User: A phenylalanine stands out in the target's C-terminal tail, beside the end of a helix. The protein is a bacterial antitoxin Xre/MbcA/ParS-like toxin-binding domain-containing protein, and the binder is a 65-residue minibinder.

Target: MSTLTEILSTDKIPAGEVSVFIKEIIQNTGVTEKTLAQAIGMSESQLHRMISKKSGNYRKHTVRPLERIAILVEEARKTLTAKGAKKWLNTPNPYLHDVAPILCLRSDKELEKVLSILASIKYGFPA

Starting binder: PLTLAEILRNNFRYAKRNGANADSPEKKEALRRRLKKMLKALLSQGEYDEDFDKEFDRIFDEEFS

Folding the sequences together gives this model.
């Protein structure tokens, strides 16, 4: 009985919170909705619906790409200034094959790579 | 958040701790070029482009004097 309750409690993300979260990402990164849709692997129409939806829930896997963006944005703003982080996130980076960091978040492995670049900026790059 | 100067000092001190060699003028200039190229790439020349080369060379010369 307790095991079933634990499973059911872990996979419901309120749509209203996701809507607010997407708006905050756009505001904090300066990305277009087109770029954000590309970054998380969905159509612009689907993104517009997620911004508009106020009730219901999403599964964790549906919102995981948005969570990766939030993790990266938070770390970038802690490492660089708020203005510097916005610029850095949107600027093609040679260590990412000339792709902007905000667009390199298709997996947890890609997130780890981008976070390692921030760590290198902060603590030093192996020579 | 870190300033450009703090980022540069952290990276130069890390390089020294890990055996970066500036023992001759030739080796020092090779190190300067390598570290400058690396840091420009890491930072994407974005927010810290107000005179990156000037700040770089000033702090590099302090740390590898």
């Amino acid at each position: 009985m307790s095991t079933l309750t634990e499973i059911l409690s872990t996979d419901k993300i309120p749509a209203g919170e996701v809507s607010v979260f997407i708006k905050e990402i756009i505001q904090n990164t300066g990305v277009t909705e087109k770029t954000l849709a590309q970054a998380i692997g969905m159509s612009e129409s689907q993104l517009h619906r997620m911004i508009s939806k106020k009730s219901g829930n999403y599964r964790k896997h549906t919102v995981r790409p948005l969570e990766r963006i939030a993790i990266l944005v938070e770390e970038a703003r802690k490492t660089l200034t708020a203005k510097g982080a916005k610029k850095w996130l949107n600027t093609p980076n040679p260590y990412l094959h000339d792709v902007a960091p905000i667009l390199c978040l298709r997996s947890d492995k890609e997130l780890e790579k981008v976070l390692s670049i921030l760590a290198s900026i902060k603590y030093g790059f192996p020579a | 958040p870190l300033t450009l100067a703090e980022i540069l000092r952290n990276n130069f001190r890390y390089a020294k701790r890990n055996g970066a060699n500036a023992d001759s003028p030739e080796k020092k200039e090779a190190l300067r070029r390598r570290l400058k190229k690396m840091l420009k790439a890491l930072l994407s020349q974005g927010e810290y482009d107000e005179d990156f080369d000037k700040e770089f060379d000033r702090i590099f010369d302090e740390e590898f004097s």

How should I read the results of mutating the binder?

Advisor: Every structure and outcome here is a computed prediction, with no assay behind it. Each candidate is built on the running best and compared with it.

User: The binder's first residue, Pro1, rests on the target's Leu80. What does P1L do?

Advisor: It scores far below the starting design, and no reliable complex emerges. Proline's rigid ring may hold the binder's tip in a way that leucine cannot.

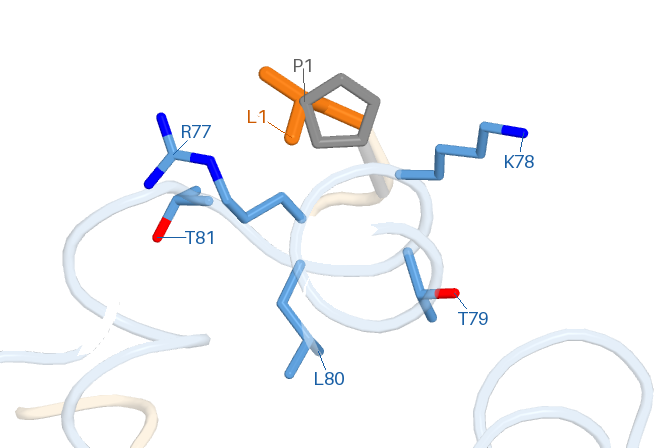
P1L beside the target's Arg77 to Thr81, with the old side chain gray, the new one orange and target residues blue. The close-ups each come from a single predicted structure, whose polar contacts are dashed; the description keeps to bonds found in a majority of the models.

User: And N10E? Asn10, in the first helix, hydrogen-bonds to the backbone of the target's Lys122.

Advisor: This candidate also scores far below, with its placement uncertain. Asparagine can donate a hydrogen bond to a backbone carbonyl, which charged glutamate cannot, and that may be the loss.

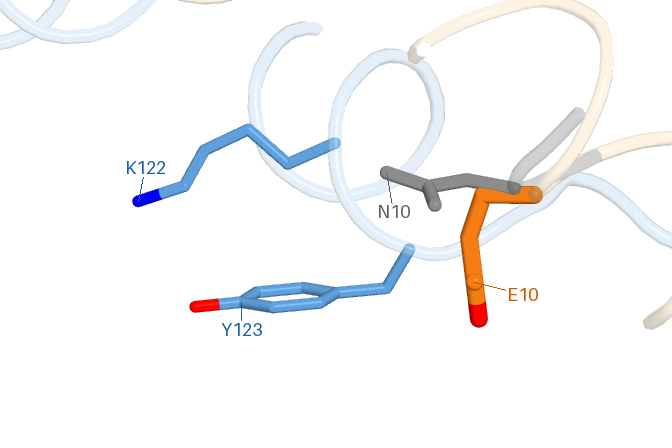
N10E near the target's Lys122 and Tyr123.

User: What about L2I with Y14L? Leu2 pairs backbones with the target's Thr79 and lies against its Lys122, while Tyr14, in the first helix, covers the target's Gly124, Phe125 and Pro126.

Advisor: Together they score below the running best. Ile2 keeps both contacts, but Leu14 misses Pro126. Losing the ring's reach could matter, though either mutation may be responsible.

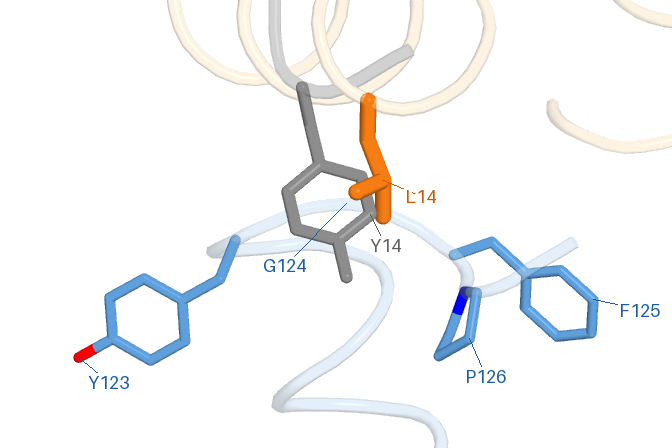
Y14L with the target's Tyr123 to Pro126.

User: Tyr48, in a binder loop, leans on the target's Leu80. How does Y48T fare?

Advisor: It scores above the starting design and becomes the running best. Thr48 has no lasting contact with the target, so no new interaction explains the gain. Perhaps a small polar residue suits this loop better than a bulky ring.

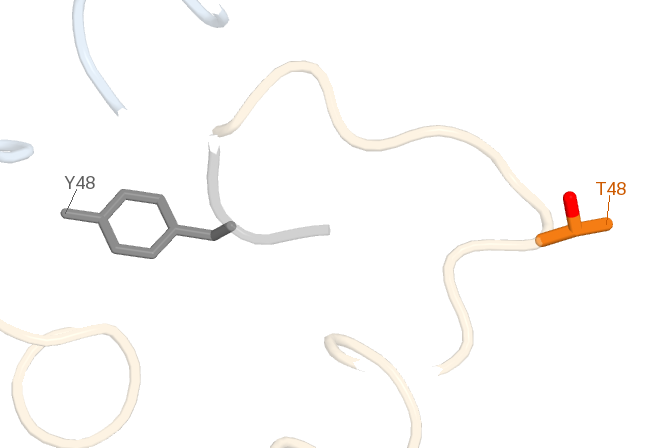
Y48T, with no target residue near enough to draw.

User: Suppose P1M comes with L2P. Pro1 now only grazes the target's Arg77 to Thr81, and Leu2 still meets Thr79 and Lys122.

Advisor: The pair scores far below, without a dependable binding mode. Proline lacks a backbone NH, so it could disrupt the pairing with Thr79, but Pro1 is gone too.

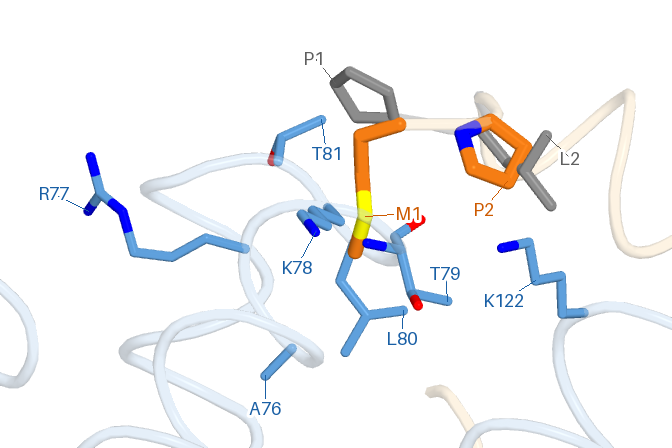
L2P and P1M beside the target's Ala76 to Thr81 and Lys122.

User: Ile7, in the first helix, sits against the target's Ile121. What happens with I7L?

Advisor: That scores below the running best. Leu7 still touches Ile121, but contacts shift elsewhere. The binder's Asn11, Leu42 and Gln45 gain some, while its Tyr14 leaves the target's Pro126 and its Ala41 loses the target's Asn93 and Tyr95. Isoleucine's shape may seat the helices better.

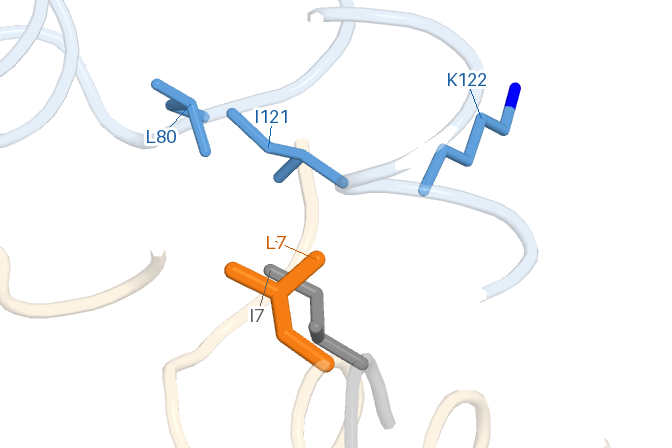
I7L among the target's Leu80, Ile121 and Lys122.

User: And I7Y with L42M? Ile7 touches the target's Ile121. Leu42, in the second helix, nestles against the target's Tyr95, Ser120 and Ile121, and its backbone hydrogen-bonds to Trp88 and Asn93.

Advisor: The result scores far below, and the binder finds no convincing position. Tyrosine may crowd Ile121, or flexible methionine may fill leucine's place poorly; the two cannot be separated.

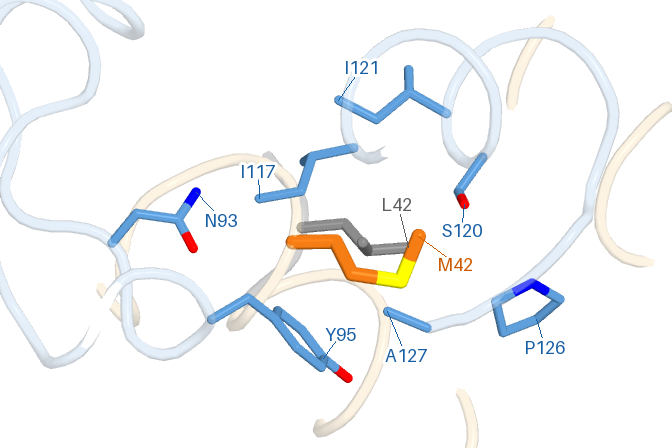
L42M with the target's Asn93, Tyr95, Ser120 and Ile121.

User: The binder's loop residue Asp49 forms a salt bridge with the target's Lys87. What comes of D49E?

Advisor: It scores about level with the running best and is not kept. Glu49 only brushes Lys87, which suggests that the bridge contributes little.

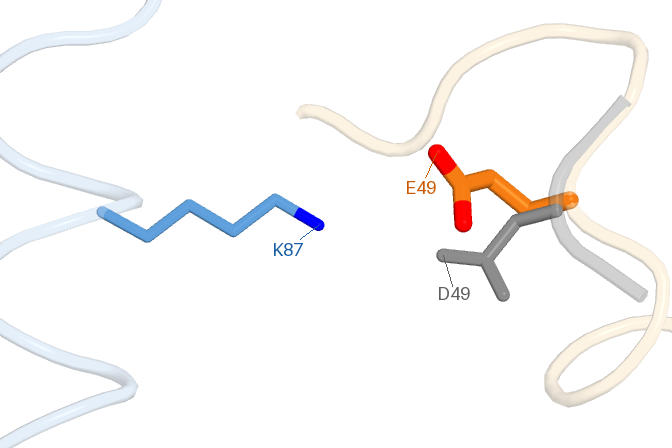
D49E beside the target's Lys87.

User: How about L2Y with L43A? Leu2 meets the target's Thr79 and Lys122, and Leu43, in the second helix, presses on its Ile121.

Advisor: This combination scores far below. Tyr2 retains both contacts, but Ala43 hardly reaches Ile121. Despite new contacts elsewhere, the binder's Ala41 and Leu42 lose their backbone bonds to the target's Asn93. Thinner packing may loosen the second helix, although tyrosine could share the blame.

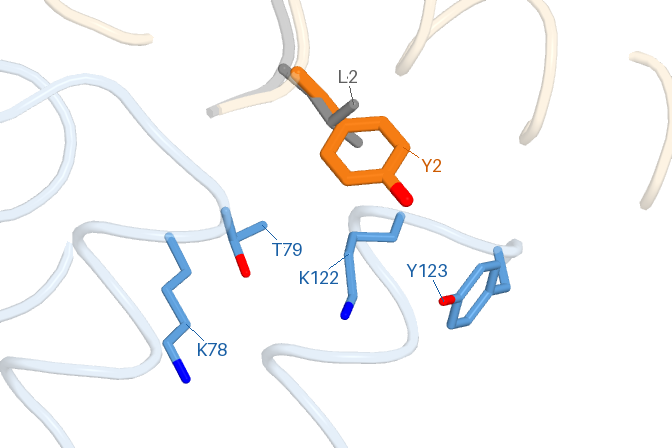
L2Y with the target's Lys78, Thr79, Lys122 and Tyr123.

User: Take Y14W with L42R. Tyr14 covers the target's Gly124 to Pro126, and Leu42 lies among its Tyr95, Ser120 and Ile121.

Advisor: With both, the design scores far below and has no trustworthy pose. Arginine would put a charge into a largely nonpolar spot, and tryptophan may be too broad for the tail. Either could suffice.

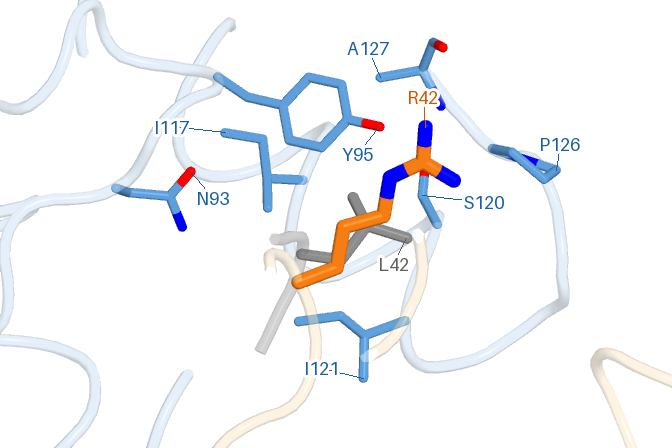
L42R with the target's Asn93, Tyr95, Ser120 and Ile121.

User: What of P1Y plus N10D? Pro1 skims the target's Arg77 to Thr81, and Asn10 bonds to its Lys122 backbone.

Advisor: They score far below, leaving the complex unresolved. Aspartate has asparagine's shape without its hydrogen-bond donor, which fits the glutamate result, but losing Pro1 could also account for it.

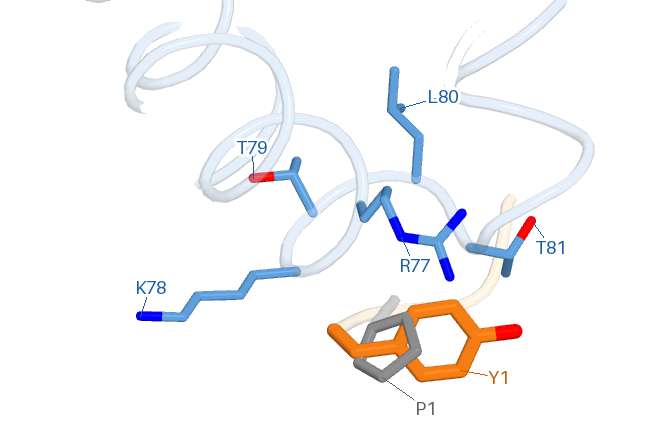
P1Y beside the target's Arg77 to Thr81.

User: And N10S alone, at that same bond to the target's Lys122?

Advisor: Serine scores far below as well, with no settled pose. It is neutral, so charge cannot be the whole story. Its hydroxyl is probably too short to stand in for the amide.

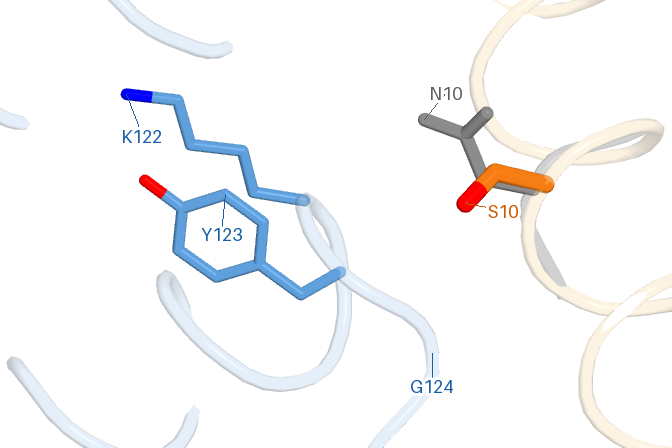
N10S near the target's Lys122, Tyr123 and Gly124.

User: Next door, the binder's Asn11 hydrogen-bonds to the backbone of the target's Ile121. What does N11H do?

Advisor: It scores above the running best and takes its place. His11 bonds to the backbone of the target's Ser120, Ile121 and Gly124, and rests against Gly124. Its ring seems to suit this helix end, offering polar nitrogens to exposed backbone and a flat face to glycine.

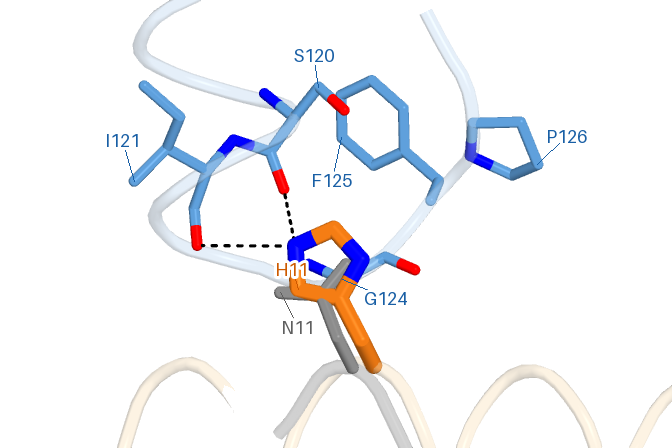
N11H with the target's Ser120, Ile121 and Gly124 to Pro126.

User: Consider L2F with L43N. Leu2 contacts the target's Thr79 and Lys122, and Leu43 its Ile121.

Advisor: That candidate scores far below, and no clear docking is predicted. Polar asparagine is a poor partner for isoleucine, and phenylalanine may fit badly beside Lys122, but neither is isolated.

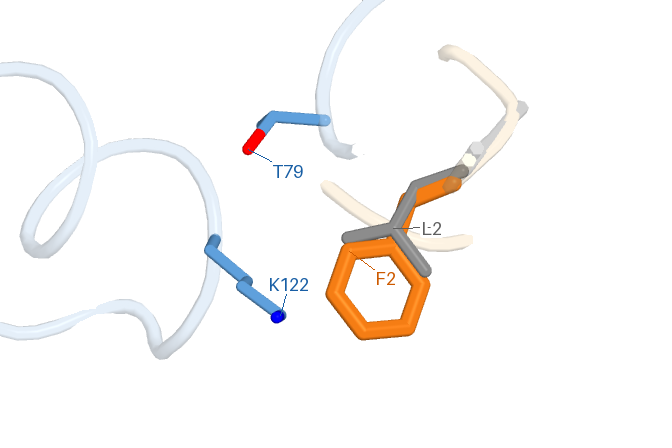
L2F with the target's Thr79 and Lys122.

User: What if L2V is the only change at that contact with the target's Thr79 and Lys122?

Advisor: Valine scores far below the running best. Both contacts survive, and only the binder's Met38 slips off the target's Pro126. The contacts do little to explain so large a drop, though leucine's length and shape may matter.

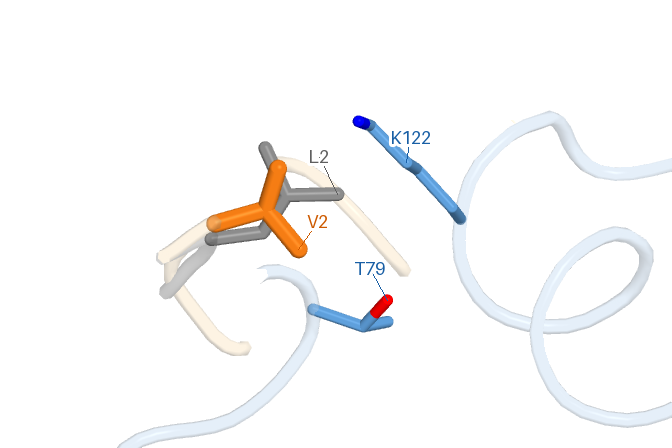
L2V with the target's Thr79 and Lys122.

User: And L2T with L43W, replacing the leucines against the target's Lys122 and Ile121, respectively?

Advisor: These score far below, with no credible arrangement of the chains. Threonine is shaped like valine and may share its drawback, while tryptophan could overcrowd Ile121.

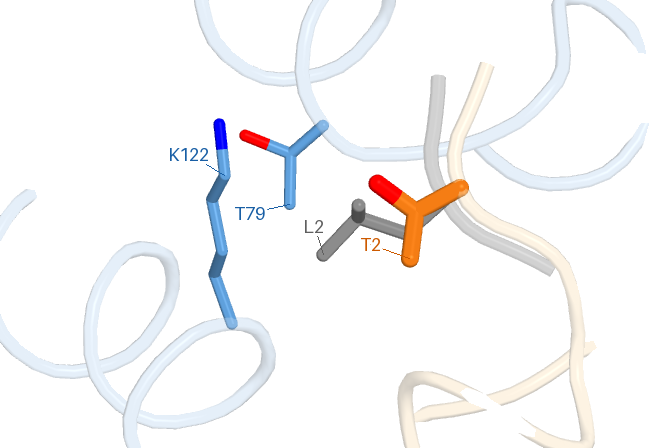
L2T with the target's Thr79 and Lys122.

User: Met38, in the second helix, touches the target's Pro126, while the binder's loop residue Glu47 has no persistent target contact. How do M38R and E47A fare?

Advisor: The pair scores above the running best, and both are carried forward. Arg38 keeps the Pro126 contact, and Ala47 stays clear of the target. The binder's His11 gains packing on Ile121 but gives up its bond to Gly124. Arginine's long stem can plausibly do methionine's job, yet the contacts do not show which mutation helps.

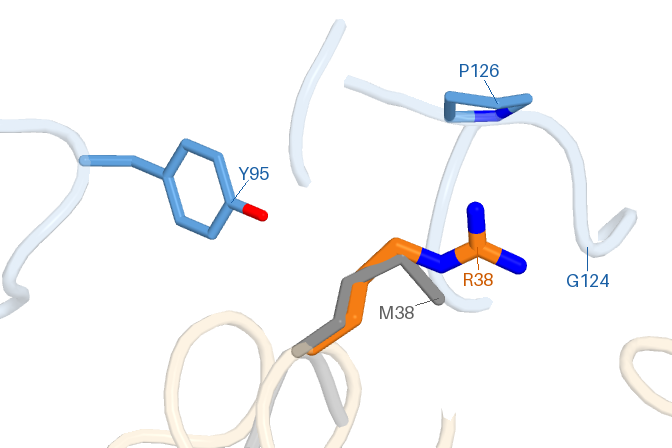
M38R with the target's Tyr95, Gly124 and Pro126.

User: What does L2P do by itself, where Leu2 pairs with the target's Thr79 and touches its Lys122?

Advisor: It scores far below and yields no reliable pose, even with Pro1 intact. Proline probably spoils the backbone pairing, besides removing leucine's side chain.

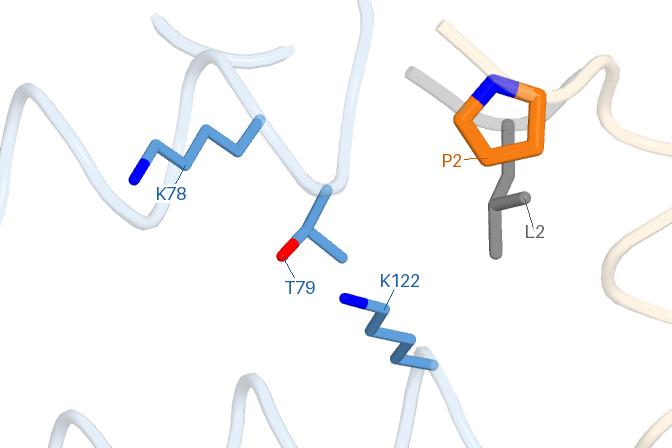
L2P with the target's Lys78, Thr79 and Lys122.

User: And Y14M, where the tyrosine spans the target's Gly124, Phe125 and Pro126?

Advisor: Methionine scores far below, with the binder's position in doubt. A flexible chain probably cannot replace a flat ring along this tail, though why the earlier Leu14 candidate suffers less is unclear.

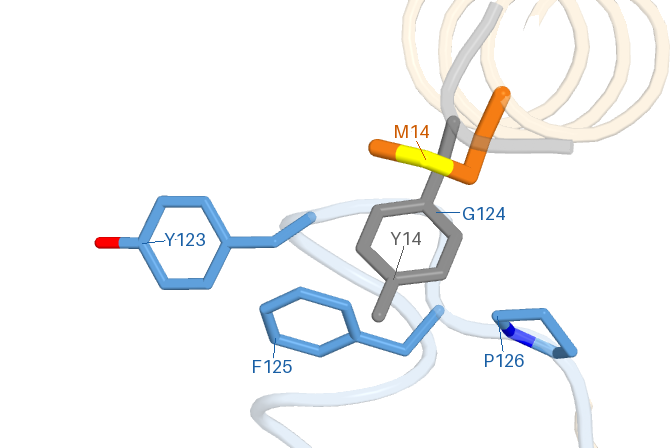
Y14M with the target's Tyr123 to Pro126.

User: Which design is best overall?

Advisor: The one carrying Y48T, N11H, M38R and E47A. It scores far above the start, and its interface is predicted with confidence.

Final binder: PLTLAEILRNHFRYAKRNGANADSPEKKEALRRRLKKRLKALLSQGATDEDFDKEFDRIFDEEFS

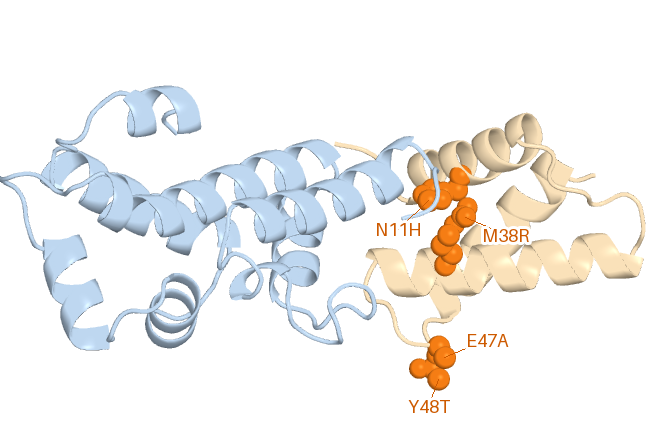
The final complex, with the target pale blue, the binder pale orange and the mutated side chains as orange spheres.

User: So what does this target want from a binder?

Advisor: The predictions favor nonpolar packing around the target's Ile121, together with hydrogen bonds to the exposed backbone where that helix ends. The binder's Ile7, Leu42 and Leu43 supply the packing, although both leucines are changed only alongside other mutations. Asn10 offers an amide to the target's Lys122 backbone, His11 bonds to its Ser120 and Ile121, and Tyr14 lays a ring along its Gly124 to Pro126.

On one flank, the predictions favor the binder's rigid Pro1, followed by Leu2 pairing with the target's Thr79. On the other, the binder's Ala41, Leu42 backbone and Ser44 engage the target's loop around Asn93. Arg38 and Ala47 are favored as a pair, and threonine is preferred to tyrosine at binder position 48.

They argue against acidic or shorter residues at binder position 10, against giving up Pro1 or Tyr14, and against even conservative swaps of Leu2 or Ile7. Bulky or charged replacements around the target's Ile121 look risky, and its outlying Lys87 appears to offer little.